Designing a minibinder against a polyketide cyclase

The target is a polyketide cyclase from Intrasporangiaceae, and the sequence used may be one domain of it.

Target sequence: MITSTSTSTAHIERLWSLVSDVGRWPEMLPTFTSVRALGPGVPGGPLELGSRFEVRQPALAKAVWTVTDCQPERRFTWVACSLGVATAATHEITTDGGGCRLELTLDWSGPLAPLVRRVYGARAARMLEVEANTFAHRAQSA

The starting design is a helical minibinder of 76 residues: DKKGFLKDMKDALRYYKDAAEKGGDKEEIRAAVAFMIKMFIIFFNEHGDDDDDDDDDDDLIARVISALVSLISLLA

Folding the sequences together gives this model.
């Protein structure tokens, strides 16, 4: 399991508004090329359990992610499944002093997970670090 | 490292060989084999130039390739 954390002086509600607005991630994050909502839900609307997104990222295969847990202003998890490996990513926000903390996790499971971890583990860790820091810093801008 | 990657490849090949022998879905197993080949190519494109002079690694690579060919034959 790979984890990256970043702290922000922003209120939780502000950080959540960025993290949960998945359709706009390509505008915020250098690690996303495109995100297209497949359903259910509407672009720009609340992130919901069962929402599906087609995601493209630089140098990675296209993937479909499904929201499997969503707790507004706290966390959401989505999962992308392919043959032999499932990828789970969690985005969690907690209070931290006068601001908040964002924790991003990534985990691979299945018979091919050890190979994915060896080939992609270092790159994934760098991508999570960029994403966590980017969200935390953007949230501080009014 | 090469040795860890090749061990993980061997473990994955064992898993899918067992699935093939138990009558598992051949199309799913073929897709997993294709993925394993892709991971092999990507890994050795990043590490091949630095580690090519180790004789123990060459023997392990040959065994992994042999296991891949054997599994592909089971799926024929």
């Amino acid at each position: 399991m790979i984890t990256s954390t970043s702290t922000s002086t922003a209120h939780i509600e502000r950080l959540w508004s960025l993290v949960s607005d998945v359709g706009r991630w390509p505008e915020m994050l250098p690690t996303f090329t495109s995100v297209r909502a497949l359903g259910p839900g509407v672009p720009g609307g609340p992130l919901e359990l069962g929402s599906r997104f087609e995601v493209r990222q630089p140098a990675l295969a296209k993937a479909v992610w499904t929201v499997t847990d969503c707790q507004p202003e706290r966390r959401f998890t989505w999962v992308a499944c392919s043959l032999g490996v499932a990828t789970a990513a969690t985005h969690e926000i907690t209070t931290d002093g006068g601001g908040c903390r964002l924790e991003l996790t990534l985990d691979w499971s299945g018979p091919l997970a050890p190979l994915v971890r060896r080939v992609y583990g270092a790159r994934a860790a760098r991508m999570l670090e960029v994403e966590a820091n980017t969200f935390a810093h953007r949230a501080q801008s009014a | 490292d090469k040795k860890g990657f090749l061990k993980d490849m061997k473990d994955a090949l064992r898993y899918y060989k067992d699935a093939a022998e138990k009558g598992g879905d051949k199309e799913e197993i073929r897709a997993a084999v294709a993925f394993m080949i892709k991971m092999f190519i990507i890994f050795f494109n990043e590490h091949g130039d630095d580690d090519d002079d180790d004789d123990d690694d060459d023997d392990l690579i040959a065994r992994v390739i042999s296991a891949l060919v054997s599994l592909i034959s089971l799926l024929a």

The site is a largely hydrophobic helical stretch of the target, running from the loop residue P111 to R123, together with a neighbouring loop that holds L83. At the start, binder helix 1 lies against target P111, L112, P114, L115 and R118, while helix 2 meets L83, L112, V116, V119, Y120 and R123.

All structures and outcomes here come from computed predictions, not from measured affinities. Edits are made to the binder, and each design is compared with the parent, meaning the best design up to that point.

1. M9E and F43A together are predicted to be severely damaging. The variant has no reliable placement on the target, so only the old contacts offer clues. M9 in helix 1 rests on target L115, and F43 in helix 2 grazes target V119. Putting a charge against a leucine and removing a large ring could each undermine this nonpolar interface.

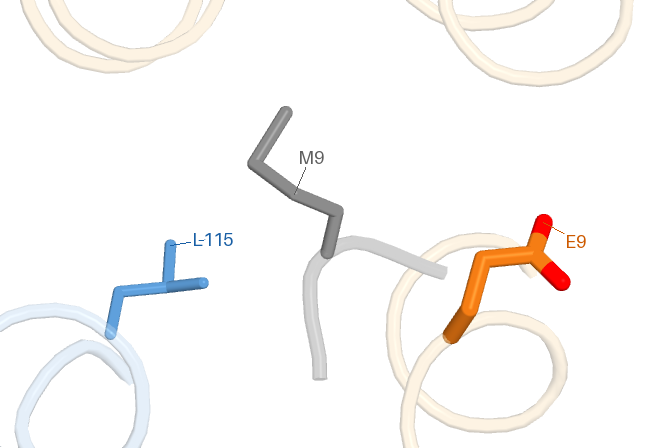
M9E beside target L115, with the variant laid onto the parent's pose; in the close-ups the old side chain is gray, the new one orange and the target's residues blue. These views use one predicted model apiece and draw its polar contacts as dashes; the text goes by what most predictions agree on, which may be fewer bonds.

2. With F5W, M9P and A32L, predicted binding is far weaker. No dependable complex emerges. In the parent, F5 and M9 share target L115, F5 also lies against target R118, and A32 in helix 2 just reaches target L83 and L112. Proline lacks the backbone NH that a helix relies on, making M9P a likely culprit, though the two larger side chains may also fit poorly.

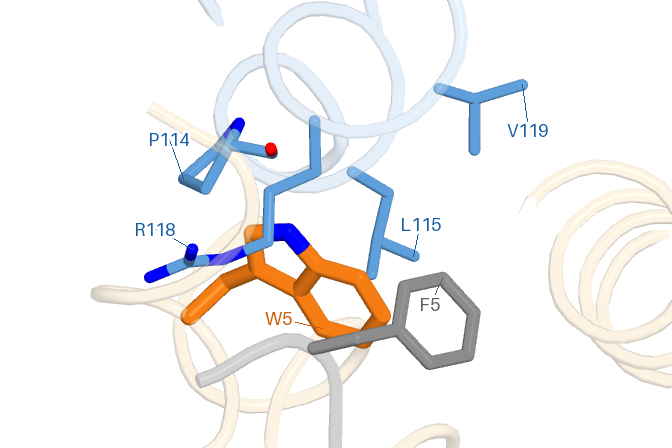
F5W near target P114, L115, R118 and V119, with the variant laid onto the parent's pose.

3. D8F, A12L and I42M are predicted to do heavy damage. The binder's position becomes uncertain. D8 in helix 1 normally touches target P114 and forms a salt bridge with target R118, which phenylalanine cannot make. A12 sits lightly against target P111, L112 and L115, where leucine may lack room. Any effect of replacing I42, a helix 2 contact with target V119, is obscured by the other edits.

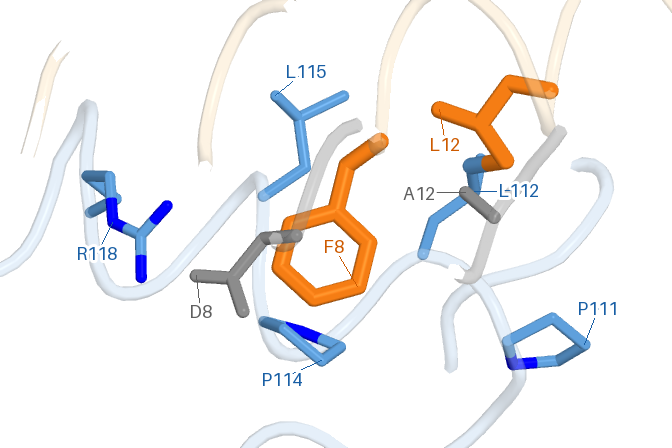
D8F and A12L with target P111, L112, P114, L115 and R118.

4. Combining A12M with F43L makes predicted binding much weaker. Again the model cannot place the binder with confidence. Both original residues make only glancing contacts, A12 around target L112 and F43 at target V119, yet keeping them hydrophobic is not enough. Position 12 may need to be small to let helix 1 approach, or F43 may support the binder's own fold.

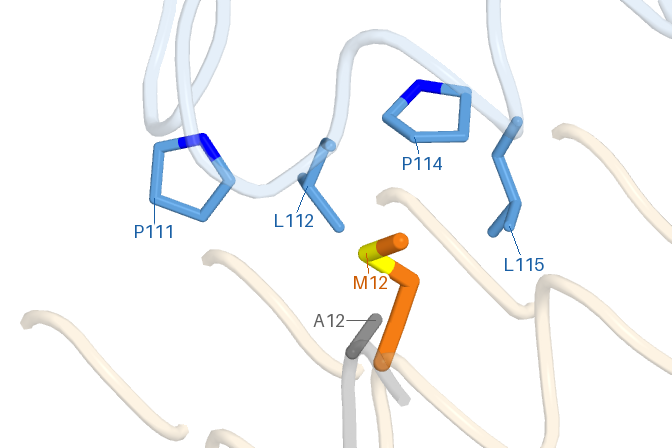
A12M among target P111, L112, P114 and L115.

5. The pair F5Y and D8Y is predicted to be highly damaging. It leaves no trustworthy pose to inspect. F5Y adds a hydroxyl to the ring that lies against target L115 and R118, and D8Y removes the charge that pairs with R118. Losing that pairing is a plausible cause, but the edits are not separated.

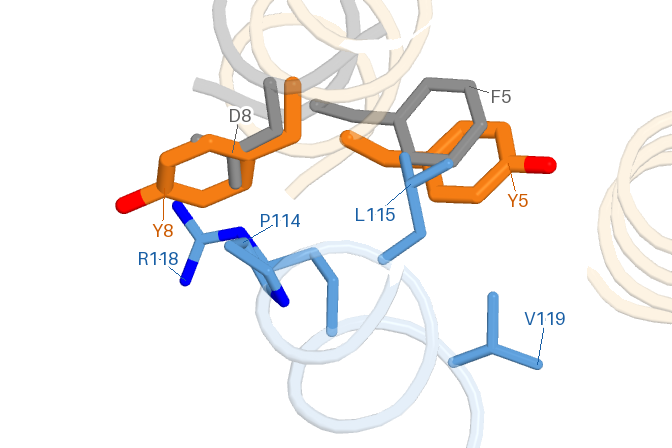
F5Y and D8Y facing target P114, L115, R118 and V119.

6. D1S, A31R and M39L are predicted to be advantageous. In helix 2, L39 keeps methionine's contacts with target V119 and Y120 and also reaches L115 in this model. R31 lies against target L83 as alanine did, S1 at the N-terminus still only brushes target R118, and the unedited D8 gains contact with target L115. The less flexible leucine may seat better on the target helix, although no single edit can take the credit. All three carry forward into the new parent.

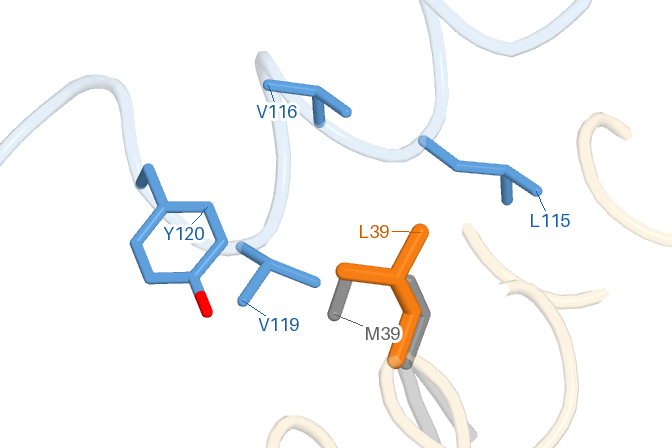
M39L against target L115, V116, V119 and Y120.

7. Predicted binding falls sharply with Y16M and I42V. In helix 1, Y16 spans target P111 and L112, whereas M16 keeps L112 but trades P111 for L83. V42 still meets target V119 with a shorter side chain, and binder A12 settles against target L112. Aromatic rings stack well on proline, so losing the ring at P111 may matter, but these modest shifts do not fully explain so large a drop.

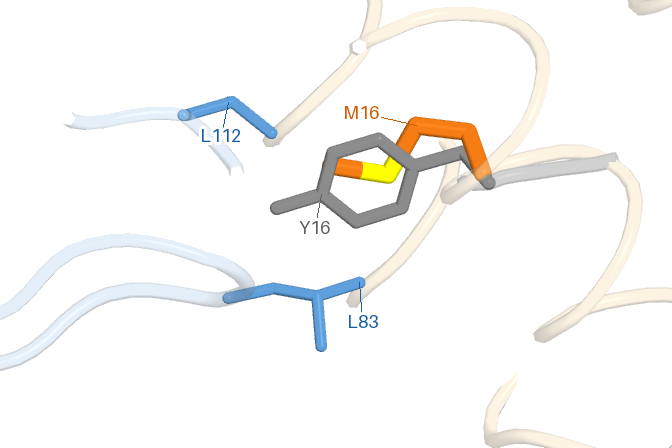
Y16M with target L83 and L112, the old binder laid onto the new pose.

8. A12N plus Y15P is predicted to be very damaging. No convincing binding mode remains. Asparagine brings a larger, polar group to the nonpolar patch of target P111, L112 and L115. Proline removes the Y15 ring from target P111 and probably distorts helix 1.

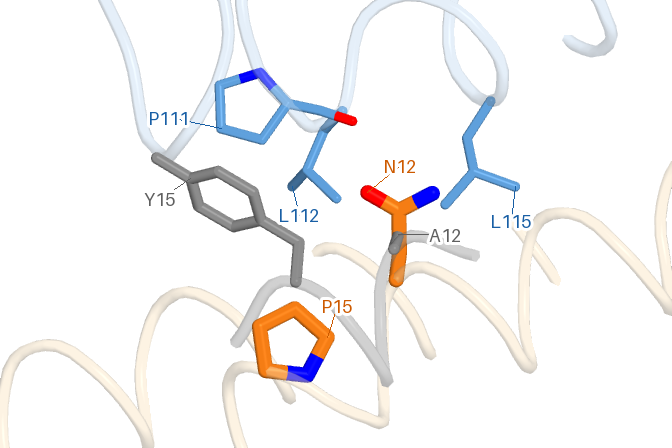
A12N and Y15P beside target P111, L112 and L115.

9. With E28Y and A32V, predicted binding is stronger. Both positions lie early in helix 2. Where E28 only skims target L83 in the parent, Y28 rests against it and hydrogen-bonds to the backbone of target G84. V32 turns alanine's faint contacts with target L83 and L112 into firm ones. Together they appear to fill loose space around the target loop with suitably hydrophobic side chains. Both are kept, and this design becomes the parent.

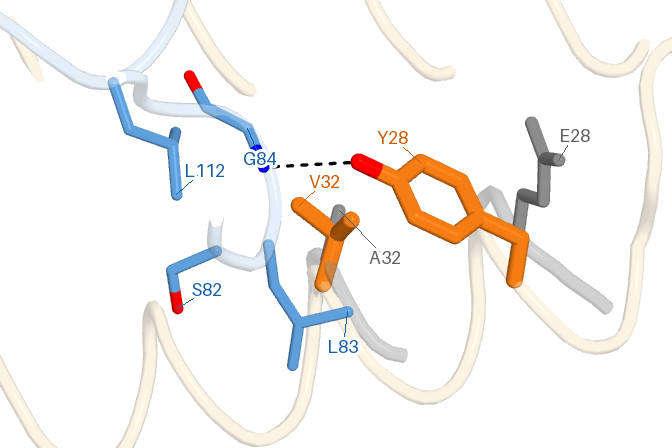
A32V and E28Y with target S82, L83, G84 and L112.

10. D8A and L39F are predicted to be damaging. A8 still touches target P114 and L115 but gives up the salt bridge to R118. F39 adds target L115 and V116 to the V119 and Y120 contacts of the parent's leucine. Elsewhere in the binder, F5 gains target V119 while F35 loses V116. The extra contacts evidently do not make up for the lost charge pair, the possible crowding of F35, or both.

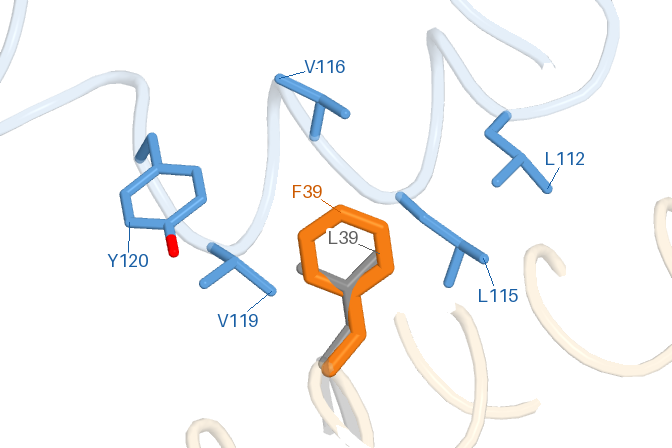
L39F among target L112, L115, V116, V119 and Y120.

11. Introducing D8I and V32F leaves predicted binding far weaker. The complex can no longer be modelled reliably. Isoleucine cannot replace the salt bridge from D8 to target R118, and phenylalanine may be too large for the space that valine occupies by target L83 and L112.

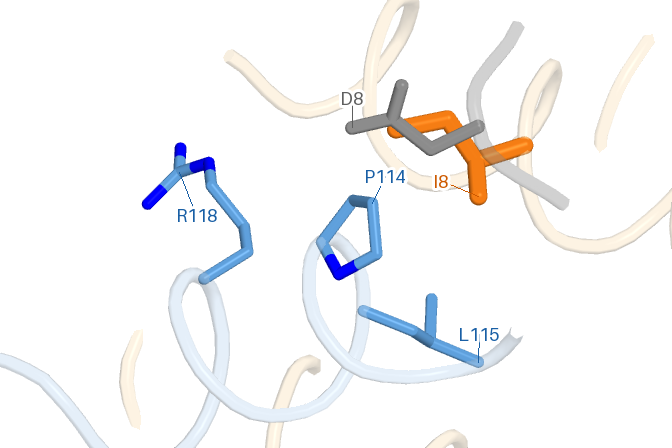
D8I next to target P114, L115 and R118.

12. S1A, F5H and Y15M are predicted to be severely damaging. The resulting pose is too uncertain to interpret. S1 hardly engages the target, so suspicion falls on the aromatic residues of helix 1. Histidine is a smaller, more polar partner for target L115 than F5, and methionine lacks the flat face that Y15 offers target P111.

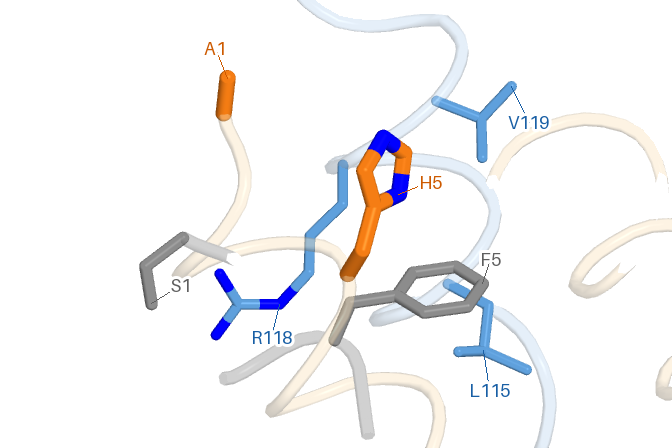
F5H and S1A near target L115, R118 and V119, with the variant laid onto the parent's pose.

13. Predicted binding is weaker after Y15W, Y16L and E46Q. W15 stays against target P111, but L16 makes no consistent contact where Y16 covered P111 and L112. In helix 2, Q46 exchanges the salt bridge with target R123 for a hydrogen bond to the backbone of target V119. Either the uncovered hydrophobic surface or the missing charge pair could account for the decline.

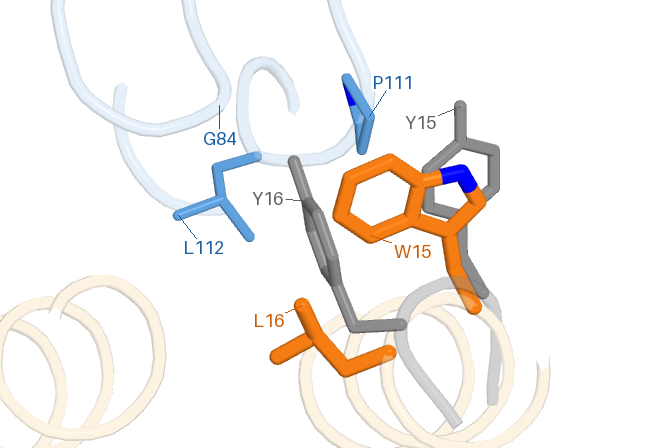
Y16L and Y15W with target G84, P111 and L112.

14. D8E, D18N and D55P are predicted to be tolerated, with essentially no change. E8 preserves the contacts with target P114 and L115 and the salt bridge to R118, and its longer chain also lies along that arginine. Positions 18 in helix 1 and 55 in helix 3 have no lasting target contact before or after, and binder M36 loses target L115. The result suggests that charge matters more than exact length at position 8. The parent is unchanged.

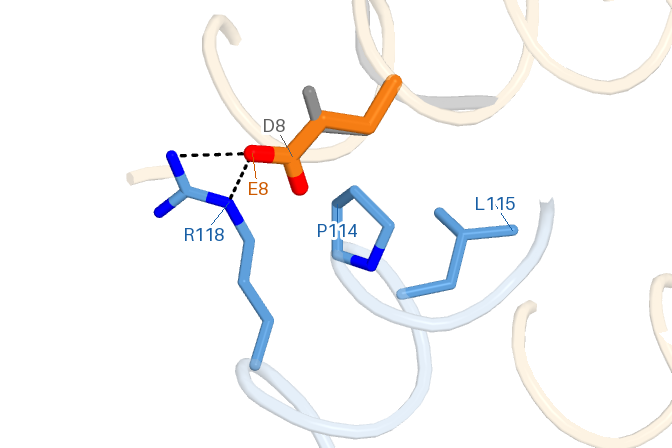
D8E with target P114, L115 and R118.

15. The combination of V32A, L39F and I42R is predicted to be strongly damaging. A32 returns to a loose fit at target L83 and L112. F39 again spreads over target L115, V116, V119 and Y120, and binder F35 again loses V116. R42 leaves target V119 for Y120 and brings a positive charge close to target R123, which probably repels it. Binder M36 and F43 also lose their contacts with target L115 and V119, respectively.

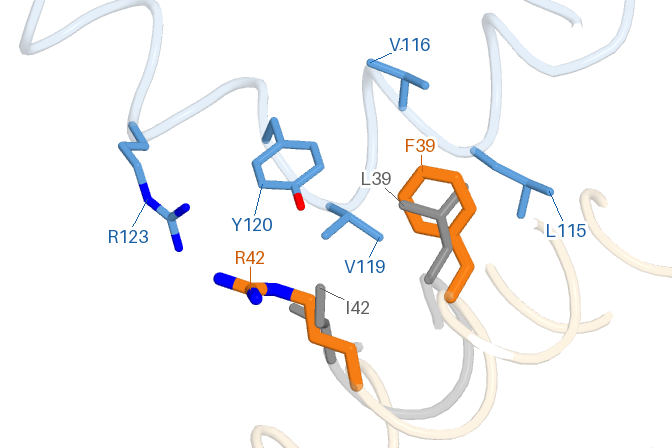
L39F and I42R facing target L115, V116, V119, Y120 and R123.

16. Y15F, L39I and I42H give weaker predicted binding. F15 retains target P111. I39 keeps target V119 but loses Y120, and H42 moves from V119 to Y120. Binder F5 picks up target V119, while M36 loses L115. The helix 2 edits are the likelier cause, since isoleucine branches closer to the backbone than leucine and histidine is more polar than the residue it replaces.

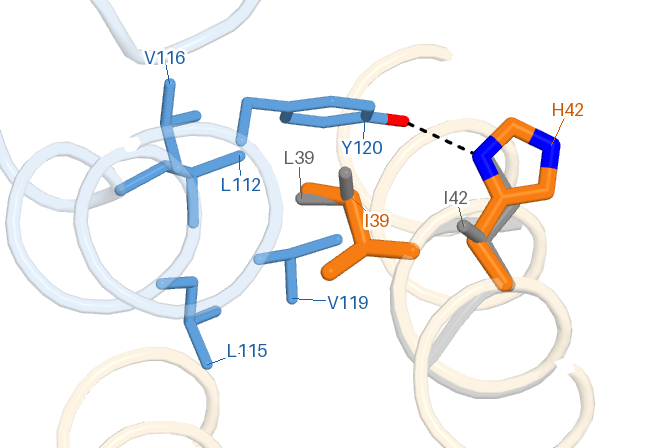
L39I and I42H with target L112, L115, V116, V119 and Y120.

The best design overall is design 9, which carries D1S, E28Y, A31R, A32V and M39L. Its interface is modelled with confidence, and its predicted binding is far stronger than that of the starting design.

Final sequence: SKKGFLKDMKDALRYYKDAAEKGGDKEYIRRVVAFMIKLFIIFFNEHGDDDDDDDDDDDLIARVISALVSLISLLA

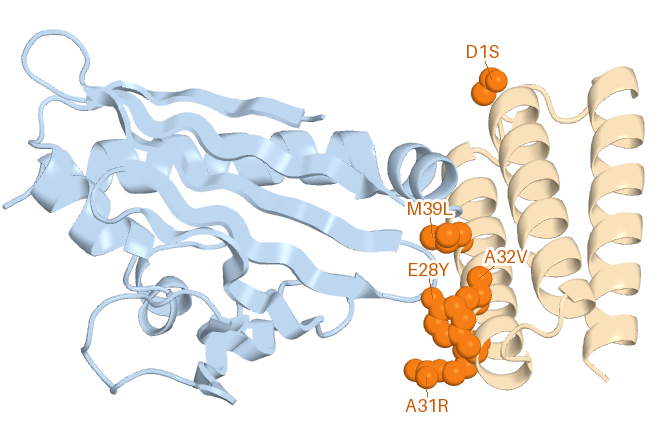
The whole final complex, with the target in pale blue, the binder in pale orange and the side chains that differ from the start as orange spheres.

For this target, the predictions favor a hydrophobic face across two helices, with acidic residues at its edge. Because every design combines edits, the preferences at single positions are inferences.

In binder helix 1, they favor F5 and M9 against target L115, a small alanine at 12, and aromatic rings at 15 and 16 over target P111, with Y16 also covering L112. Position 8 does best with aspartate or glutamate to pair with target R118.

In binder helix 2, they favor Y28, R31 and V32 around target L83, with Y28 also hydrogen-bonding to the G84 backbone. F35 and M36 cover target L112 and its neighbours. Leucine at 39 suits target V119 and Y120, I42 and F43 add cover for V119, and E46 pairs with target R123.

The predictions argue against proline within helix 1, loss of either acidic partner, polar or charged replacements on the hydrophobic face, and a positive charge near target R123. Extra bulk is not a dependable gain either, as every design with a larger residue at 12, leucine or phenylalanine at 32, or phenylalanine at 39 has weaker predicted binding than its parent.